Biochemist: The target is a DUF6265 domain-containing protein from Sphingomonadales, or possibly one domain of it.

Target sequence: MLLLALVIAAPTPDLGWLAGSWTAEDGSRWTQETWSAQRGGVLLGTGLSGNGEVAKSFEFMRIAPDAEGRLVFWGSPEGKAPVAFRWEAGAAGEAVFVNAAHDYPQRIAYRRDGPALIATISLADGSRAQSWRYTRDK

Starting minibinder, 77 residues: QEDLDFNAFYGPFSASMYFARLLREGGPAEDEAIRRLEPYMTPSERERFREARRRGDDDAAGSILYAAWIDYQEAQR

Structure prediction before any mutation:
């Protein structure tokens, strides 16, 4: 067995639970996220937000492994140059991505709460947090 | 009148774009937003905000305004 030359890559995290079409509403105001089924470690995402019949903003996202197999979240608000956030291991049942050099957000977290999807953005230490509670679209 | 209760219009990854657009448009609404939010910036954030404004990087400046707005919003409770 050649143990000293063997580098065992950690398994790519399973984010299948993120896949779907999700909506959060507050009166006539709404925001939506979509995430493709995870394939080859990759999920593609979109965001769309608005008020009543008027769309106000959009974004494109992806979650994809880097050369070491570690997931990276790429956020592209309004199609602008993407910003990368790196996977942070540790929180069971939560997908956490961090870029402490970004102005805001510095931390992006997803978790399920029963049927709901919770998205949270914050500074790297968790302060200045904002959360959205999404319900899966029918 | 400046509407700083915009959270319900925007999702997690585009919320700072409200402030980026406000900075690009300029005028009394921009002045009022900066006046209300600058006290909630750290000294480092104020310096980065001024530098982003100097170089015309309204996206970076807008992100700093949004981060300050979160503390401003909490203080209004």
């Amino acid at each position: 067995m050649l143990l000293l030359a063997l580098v065992i890559a950690a398994p790519t995290p399973d984010l299948g639970w993120l896949a779907g079409s999700w909506t959060a509403e507050d009166g006539s105001r709404w925001t939506q996220e979509t995430w493709s089924a995870q394939r080859g470690g990759v999920l593609l995402g979109t965001g769309l937000s608005g008020n009543g019949e008027v769309a106000k903003s959009f974004e494109f996202m992806r979650i994809a492994p880097d050369a070491e197999g570690r997931l990276v979240f790429w956020g592209s608000p309004e199609g602008k140059a993407p910003v990368a956030f790196r996977w942070e291991a540790g929180a069971a049942g939560e997908a956490v991505f961090v870029n402490a050099a970004h102005d805001y957000p510095q931390r992006i977290a997803y978790r399920r709460d029963g049927p709901a999807l919770i998205a949270t953005i914050s500074l790297a230490d968790g302060s200045r947090a904002q959360s959205w509670r999404y319900t899966r679209d029918k | 009148q400046e509407d700083l209760d915009f959270n319900a219009f925007y999702g997690p990854f585009s919320a700072s774009m409200y402030f980026a657009r406000l900075l690009r448009e300029g005028g009394p609404a921009e002045d009022e937003a900066i006046r209300r939010l600058e006290p909630y910036m750290t000294p480092s954030e104020r310096e980065r905000f001024r530098e982003a404004r100097r170089r015309g990087d309204d996206d970076a400046a807008g992100s700093i305004l949004y981060a300050a707005w979160i503390d401003y919003q909490e203080a209004q409770r």

Where does the binder sit?

Structural biologist: Across several strands and their neighbouring loops. The binder's N-terminal loop lies against target strand residues including R29, S49, E59 and W132, while its helices meet target loop residues E78, K80, D103, Y104 and R128. Every structure and binding outcome here is predicted rather than measured.

Biochemist: With that design as the baseline, what do F9L and D71E do?

Structural biologist: They are predicted to weaken binding. In the binder's loop, F9 rests against target R29 and K56, whereas leucine finds no stable partner. E71, on helix 4, keeps the salt bridge to target R128 but loses aspartate's packing there. Either change could be responsible.

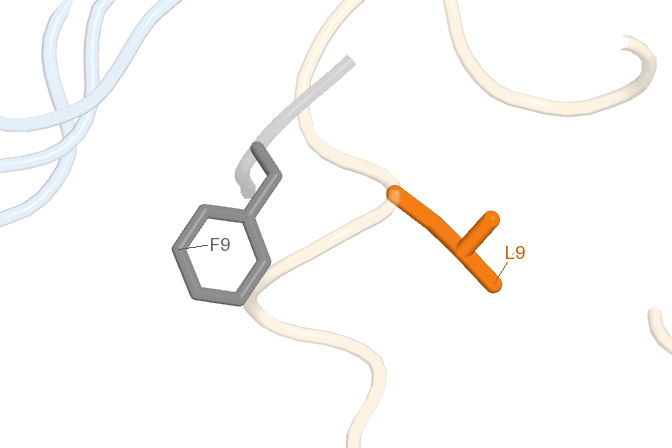
F9L with the old binder overlaid on the new pose and no target residue near enough to draw; close-ups show old side chains in gray, new ones in orange and target residues in blue. Only one of the repeated predictions is pictured each time, with dashes for its possible hydrogen bonds; the text goes by what most predictions agree on, which may be fewer bonds.

Biochemist: And F9H with D59E?

Structural biologist: This mutant comes out behind in the prediction. Histidine retains target R29 but loses K56. On helix 4, E59 packs and pairs with target K80 just as aspartate does, so the loop change seems the likelier cause.

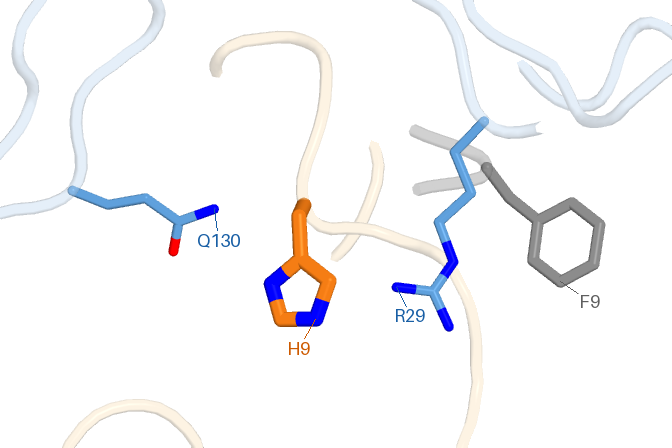
F9H near target R29 and Q130, with the old binder overlaid on the new pose.

Biochemist: What about N7P and A8P in the same loop?

Structural biologist: Predicted binding is essentially unchanged, so neither is kept. Position 7 gains a backbone hydrogen bond to target R29, position 8 stops grazing it, and binder F9 spreads onto target A24, E25 and W30. The added contacts bring no evident benefit.

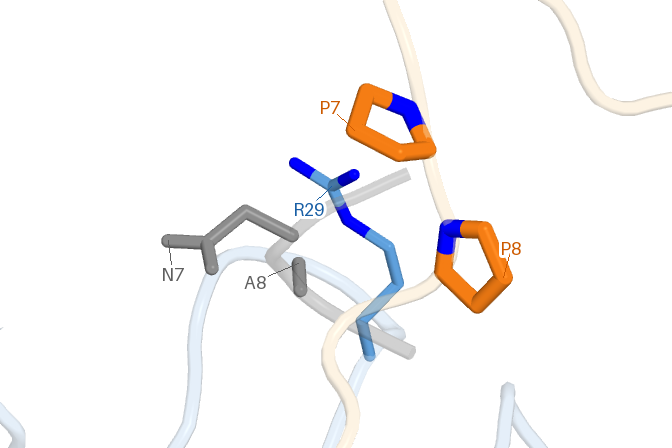
N7P and A8P beside target R29, with the old binder overlaid on the new pose.

Biochemist: How does F9G fare with E47Q?

Structural biologist: It comes out level in the prediction. Glycine only skims the target around S49 and K56, and binder Y10 loses its backbone hydrogen bond to target W132. Position 47, on helix 3, has no lasting contact either way. The contacts don't explain why losing the ring is tolerated.

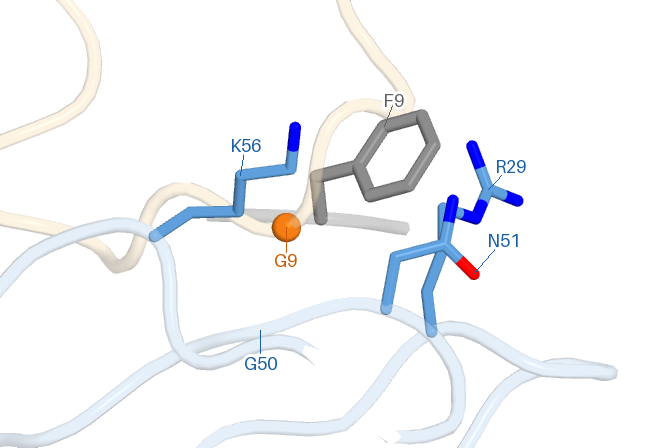
F9G with target R29, G50, N51 and K56.

Biochemist: What happens with S63G alone?

Structural biologist: It is predicted to weaken binding. S63, on helix 4, packs against target Y104 and hydrogen-bonds to its backbone, while glycine hardly reaches it. That loss probably matters, and glycine may also loosen the helix.

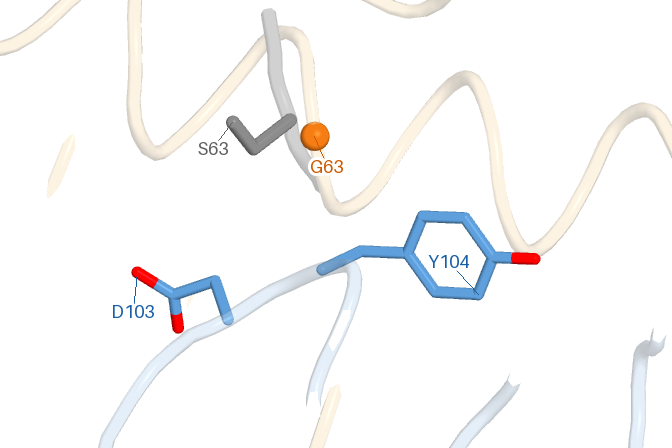
S63G beside target D103 and Y104.

Biochemist: And D5P with A68R?

Structural biologist: That mutant falls far behind in the prediction. The original D5, in the loop, and A68, on helix 4, only brush target R29 and R128 respectively. The mutant cannot be placed reliably on the target, so contacts offer no explanation.

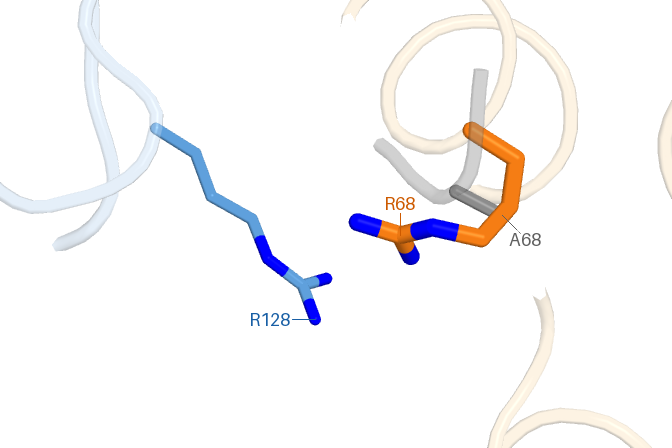
A68R with target R128.

Biochemist: What do F13M and S63Q do?

Structural biologist: Together they are predicted to strengthen binding, and this mutant becomes the baseline. In the loop, F13 packs only against target I108. Methionine also reaches E59, F73 and G75, and its backbone hydrogen-bonds to target E59. Its flexible side chain may fit these strands better than a rigid ring. Q63 stays against target Y104 without serine's hydrogen bond. The credit can't be divided between them.

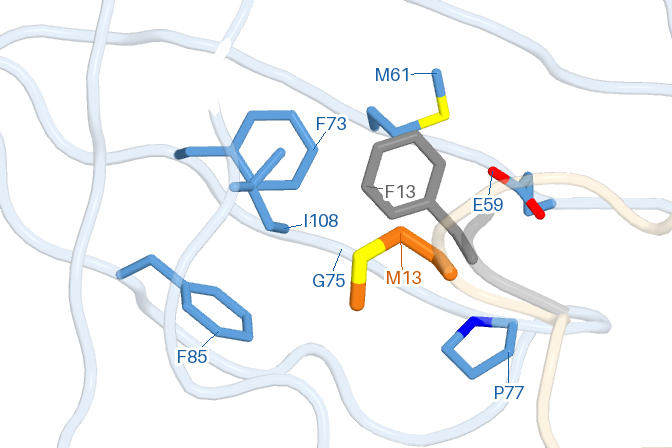
F13M among target residues including E59, F73, G75 and I108.

Biochemist: From there, what about Q63M?

Structural biologist: The prediction is about even, so glutamine stays. Methionine extends the packing from target Y104 to H102 and D103, but covering more of that loop apparently adds little.

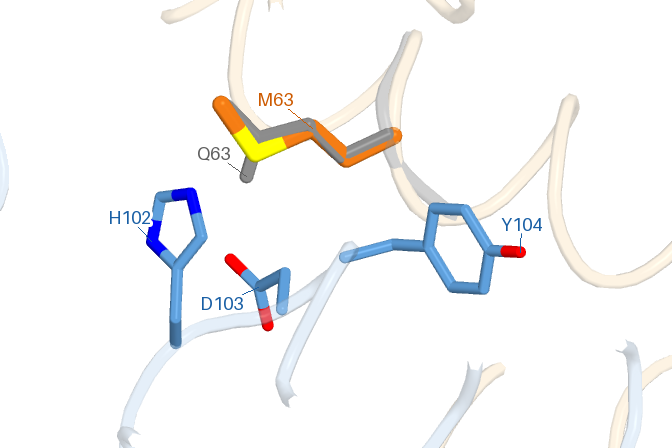
Q63M with target H102, D103 and Y104.

Biochemist: How about F9E and E45N?

Structural biologist: They are predicted to weaken binding greatly. F9 lies against target D26 and R29 in this baseline; glutamate instead forms salt bridges with R29 and K56. On helix 3, N45 gives up the salt bridge to target R128. Binder backbone hydrogen bonds to target W132 and R128 also disappear, and the new charge pairs seem not to compensate.

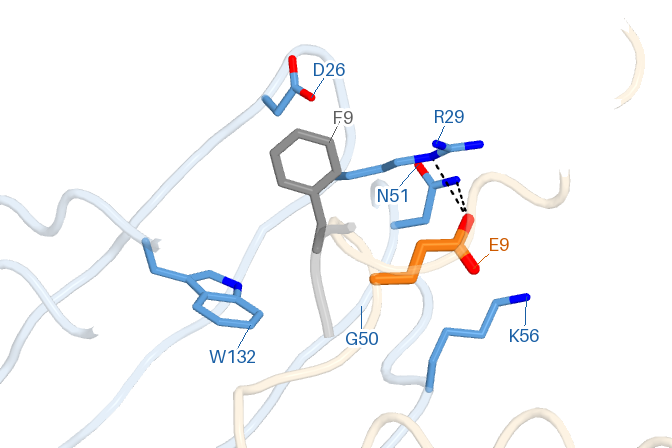
F9E near target D26, R29, N51 and K56.

Biochemist: What does P12K do?

Structural biologist: It leaves predicted binding about the same and is not kept. The loop proline rests on target W132. Lysine adds salt bridges to target E33 and E59, a hydrogen bond to Y110 and wider packing, while binder M13 loses target I108. The cost of burying a charge may offset those gains.

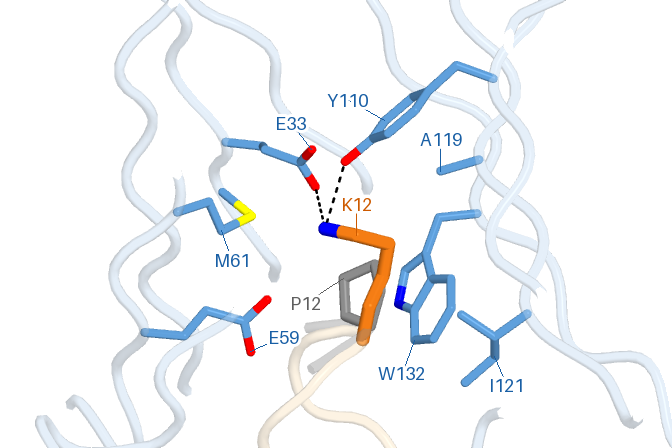
P12K among target E33, E59, Y110, I121 and W132.

Biochemist: And F9P?

Structural biologist: That also ties with the baseline in the prediction, and F9 stays. Proline trades packing against target D26 and R29 for S49, G50 and K56, plus a backbone hydrogen bond to S57. The loop may have more than one comparable way to lie.

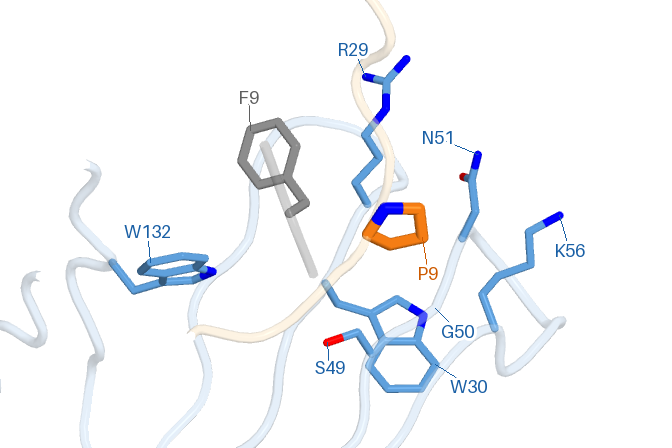
F9P near target R29, S49, G50 and K56.

Biochemist: What about D5A with R48A?

Structural biologist: The pair comes out behind in the prediction. The loop loses D5's backbone hydrogen bond to target R29, and helix 3 loses R48's salt bridge to target D103. Neither alanine makes a lasting contact, and either loss could matter.

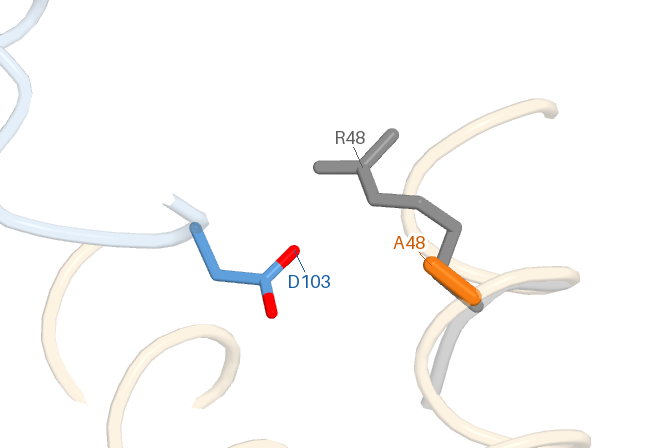
R48A with target D103.

Biochemist: How do G11S and A15I fare?

Structural biologist: They are predicted to weaken binding sharply. Loop position 11 keeps its backbone hydrogen bond to target S49, and position 15, on helix 1, still meets target W132. However, binder S14 loses a hydrogen bond to target E59. Extra bulk at either position may shift this segment.

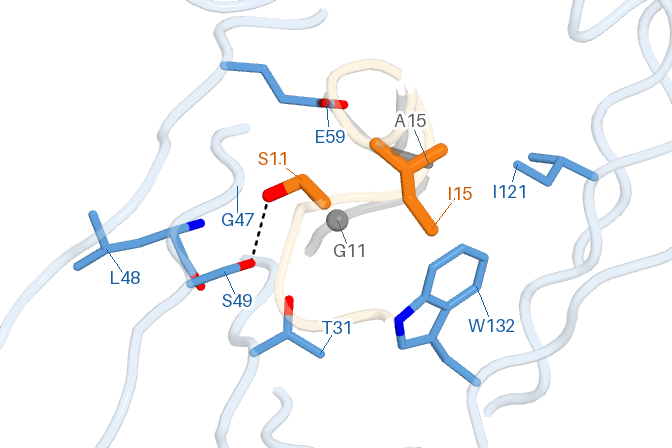
G11S and A15I with target residues including S49, E59 and W132.

Biochemist: What about A8P by itself?

Structural biologist: It comes out ahead in the prediction and joins the baseline. Alanine grazes target W132 and proline grazes R29, so direct contact explains little. Proline restricts the backbone and may steady the loop; binder F9 now lies against a broad target patch including A24, W30 and T31. The earlier tie involving A8P had N7P alongside it and a different baseline.

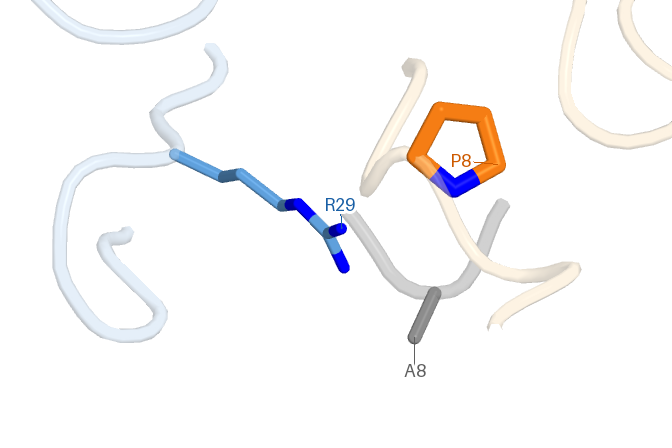
A8P near target R29, with the old binder overlaid on the new pose.

Biochemist: And F9D with Q63G?

Structural biologist: These changes are predicted to weaken binding. Aspartate gives up most of that patch, keeping target R29 and gaining a hydrogen bond to N51 and a salt bridge to K56. Glycine loses nearly all of glutamine's contact with target D103 and Y104. Both plausibly contribute.

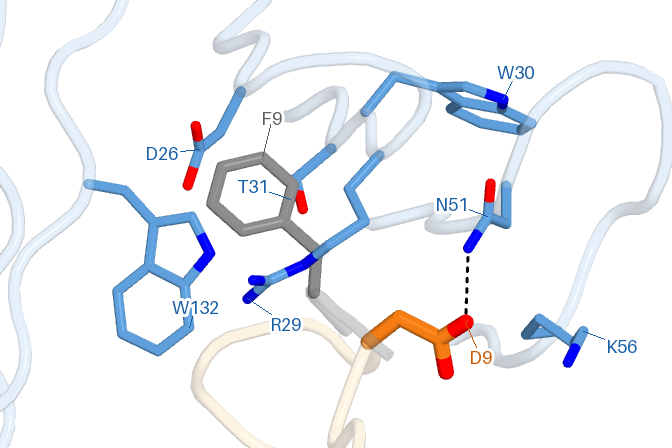
F9D among target R29, W30, T31, N51 and K56.

Biochemist: What do F6E and I70V do?

Structural biologist: This mutant comes out ahead in the prediction, and both changes carry forward. F6 has no stable partner, whereas glutamate forms a salt bridge with target R29, replacing the one from binder D5. On helix 4, the smaller V70 keeps target R128 and exchanges Y104 for Q130, which binder Y66 now also meets. Either charge placement or repacking could account for the gain.

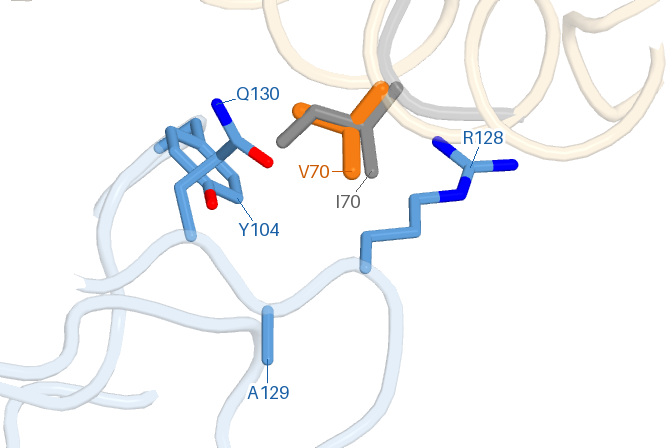
I70V with target Y104, R128, A129 and Q130.

Biochemist: How about M13Y and S14R?

Structural biologist: They land far behind in the prediction. Tyrosine reaches target F85, H102 and P105 but loses F73. Arginine forms a salt bridge with target E59 and hydrogen bonds to T31 and S49. Yet both positions lose their backbone hydrogen bonds to target E59, suggesting that the larger side chains displace the loop from the strand.

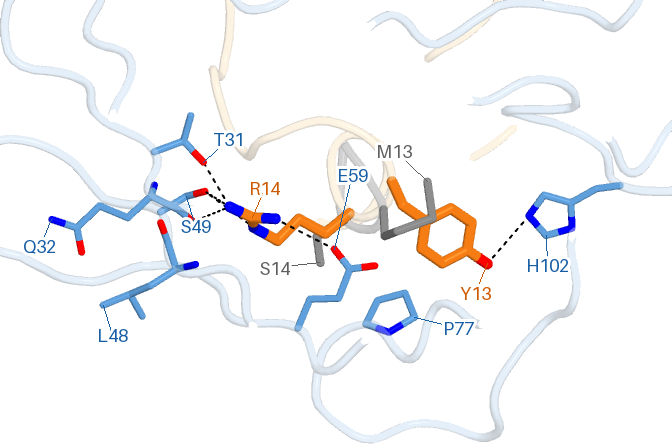
M13Y and S14R near target T31, S49, E59, P77 and H102.

Biochemist: And G11Q with A67M?

Structural biologist: Binding is predicted to weaken greatly. Glutamine adds hydrogen bonds to target T31, S49 and Y134, and M67, on helix 4, reaches target L123 as well as Y104. Meanwhile binder F9 and Y10 lose their backbone hydrogen bonds to target T31 and W132, and binder P12 comes off W132. A side chain at 11 may crowd the loop, though no mutant isolates it.

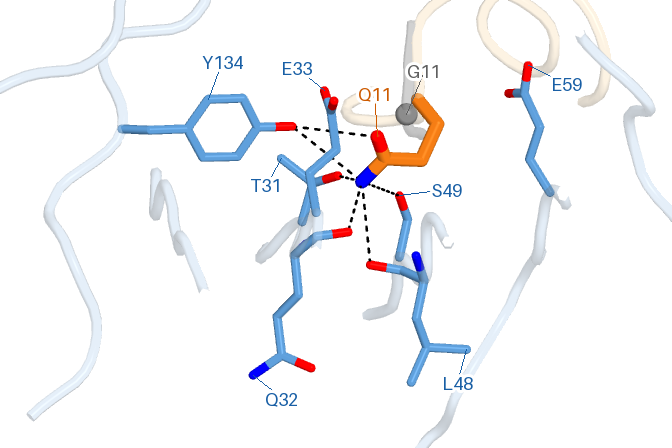
G11Q among target T31, Q32, L48, S49 and Y134.

Biochemist: Which design is best overall?

Structural biologist: The one carrying F6E, A8P, F13M, S63Q and I70V. It comes out far ahead of the start in the prediction, with a confidently modelled interface.

Its sequence: QEDLDENPFYGPMSASMYFARLLREGGPAEDEAIRRLEPYMTPSERERFREARRRGDDDAAGQILYAAWVDYQEAQR

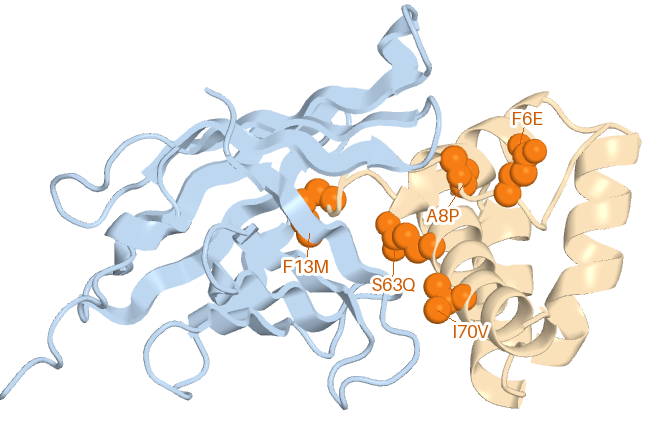
The final complex, with the target pale blue, the binder pale orange and side chains that differ from the start as orange spheres.

Biochemist: So what does this target want from a binder?

Structural biologist: The predictions favor a loop whose backbone, across positions 9 to 14, hydrogen-bonds to target T31, W132, S49 and E59. The favored version has proline at 8, flexible, hydrophobic methionine at 13, small residues at 11, 14 and neighbouring 15, and an acid at 6 facing target R29. Binder F9 packs broadly, although mutants with glycine or proline there tie with earlier baselines.

On the helices, the favored design puts glutamine at 63 against target Y104, with methionine a comparable option, and surrounds it with packing from binder Y66, A67 and V70. It also matches charges: binder R21 with target E78, R48 with target D103, D59 with target K80, and E45 and D71 with target R128.

The predictions disfavor glycine at 63. On the less certain evidence of paired changes, they also disfavor bulk at 11, 14 or 15, tyrosine at 13, leucine, histidine or an acid at 9, and removing the salt bridges at 45 or 48. Added side-chain contacts do not appear to make up for unseating the loop's backbone.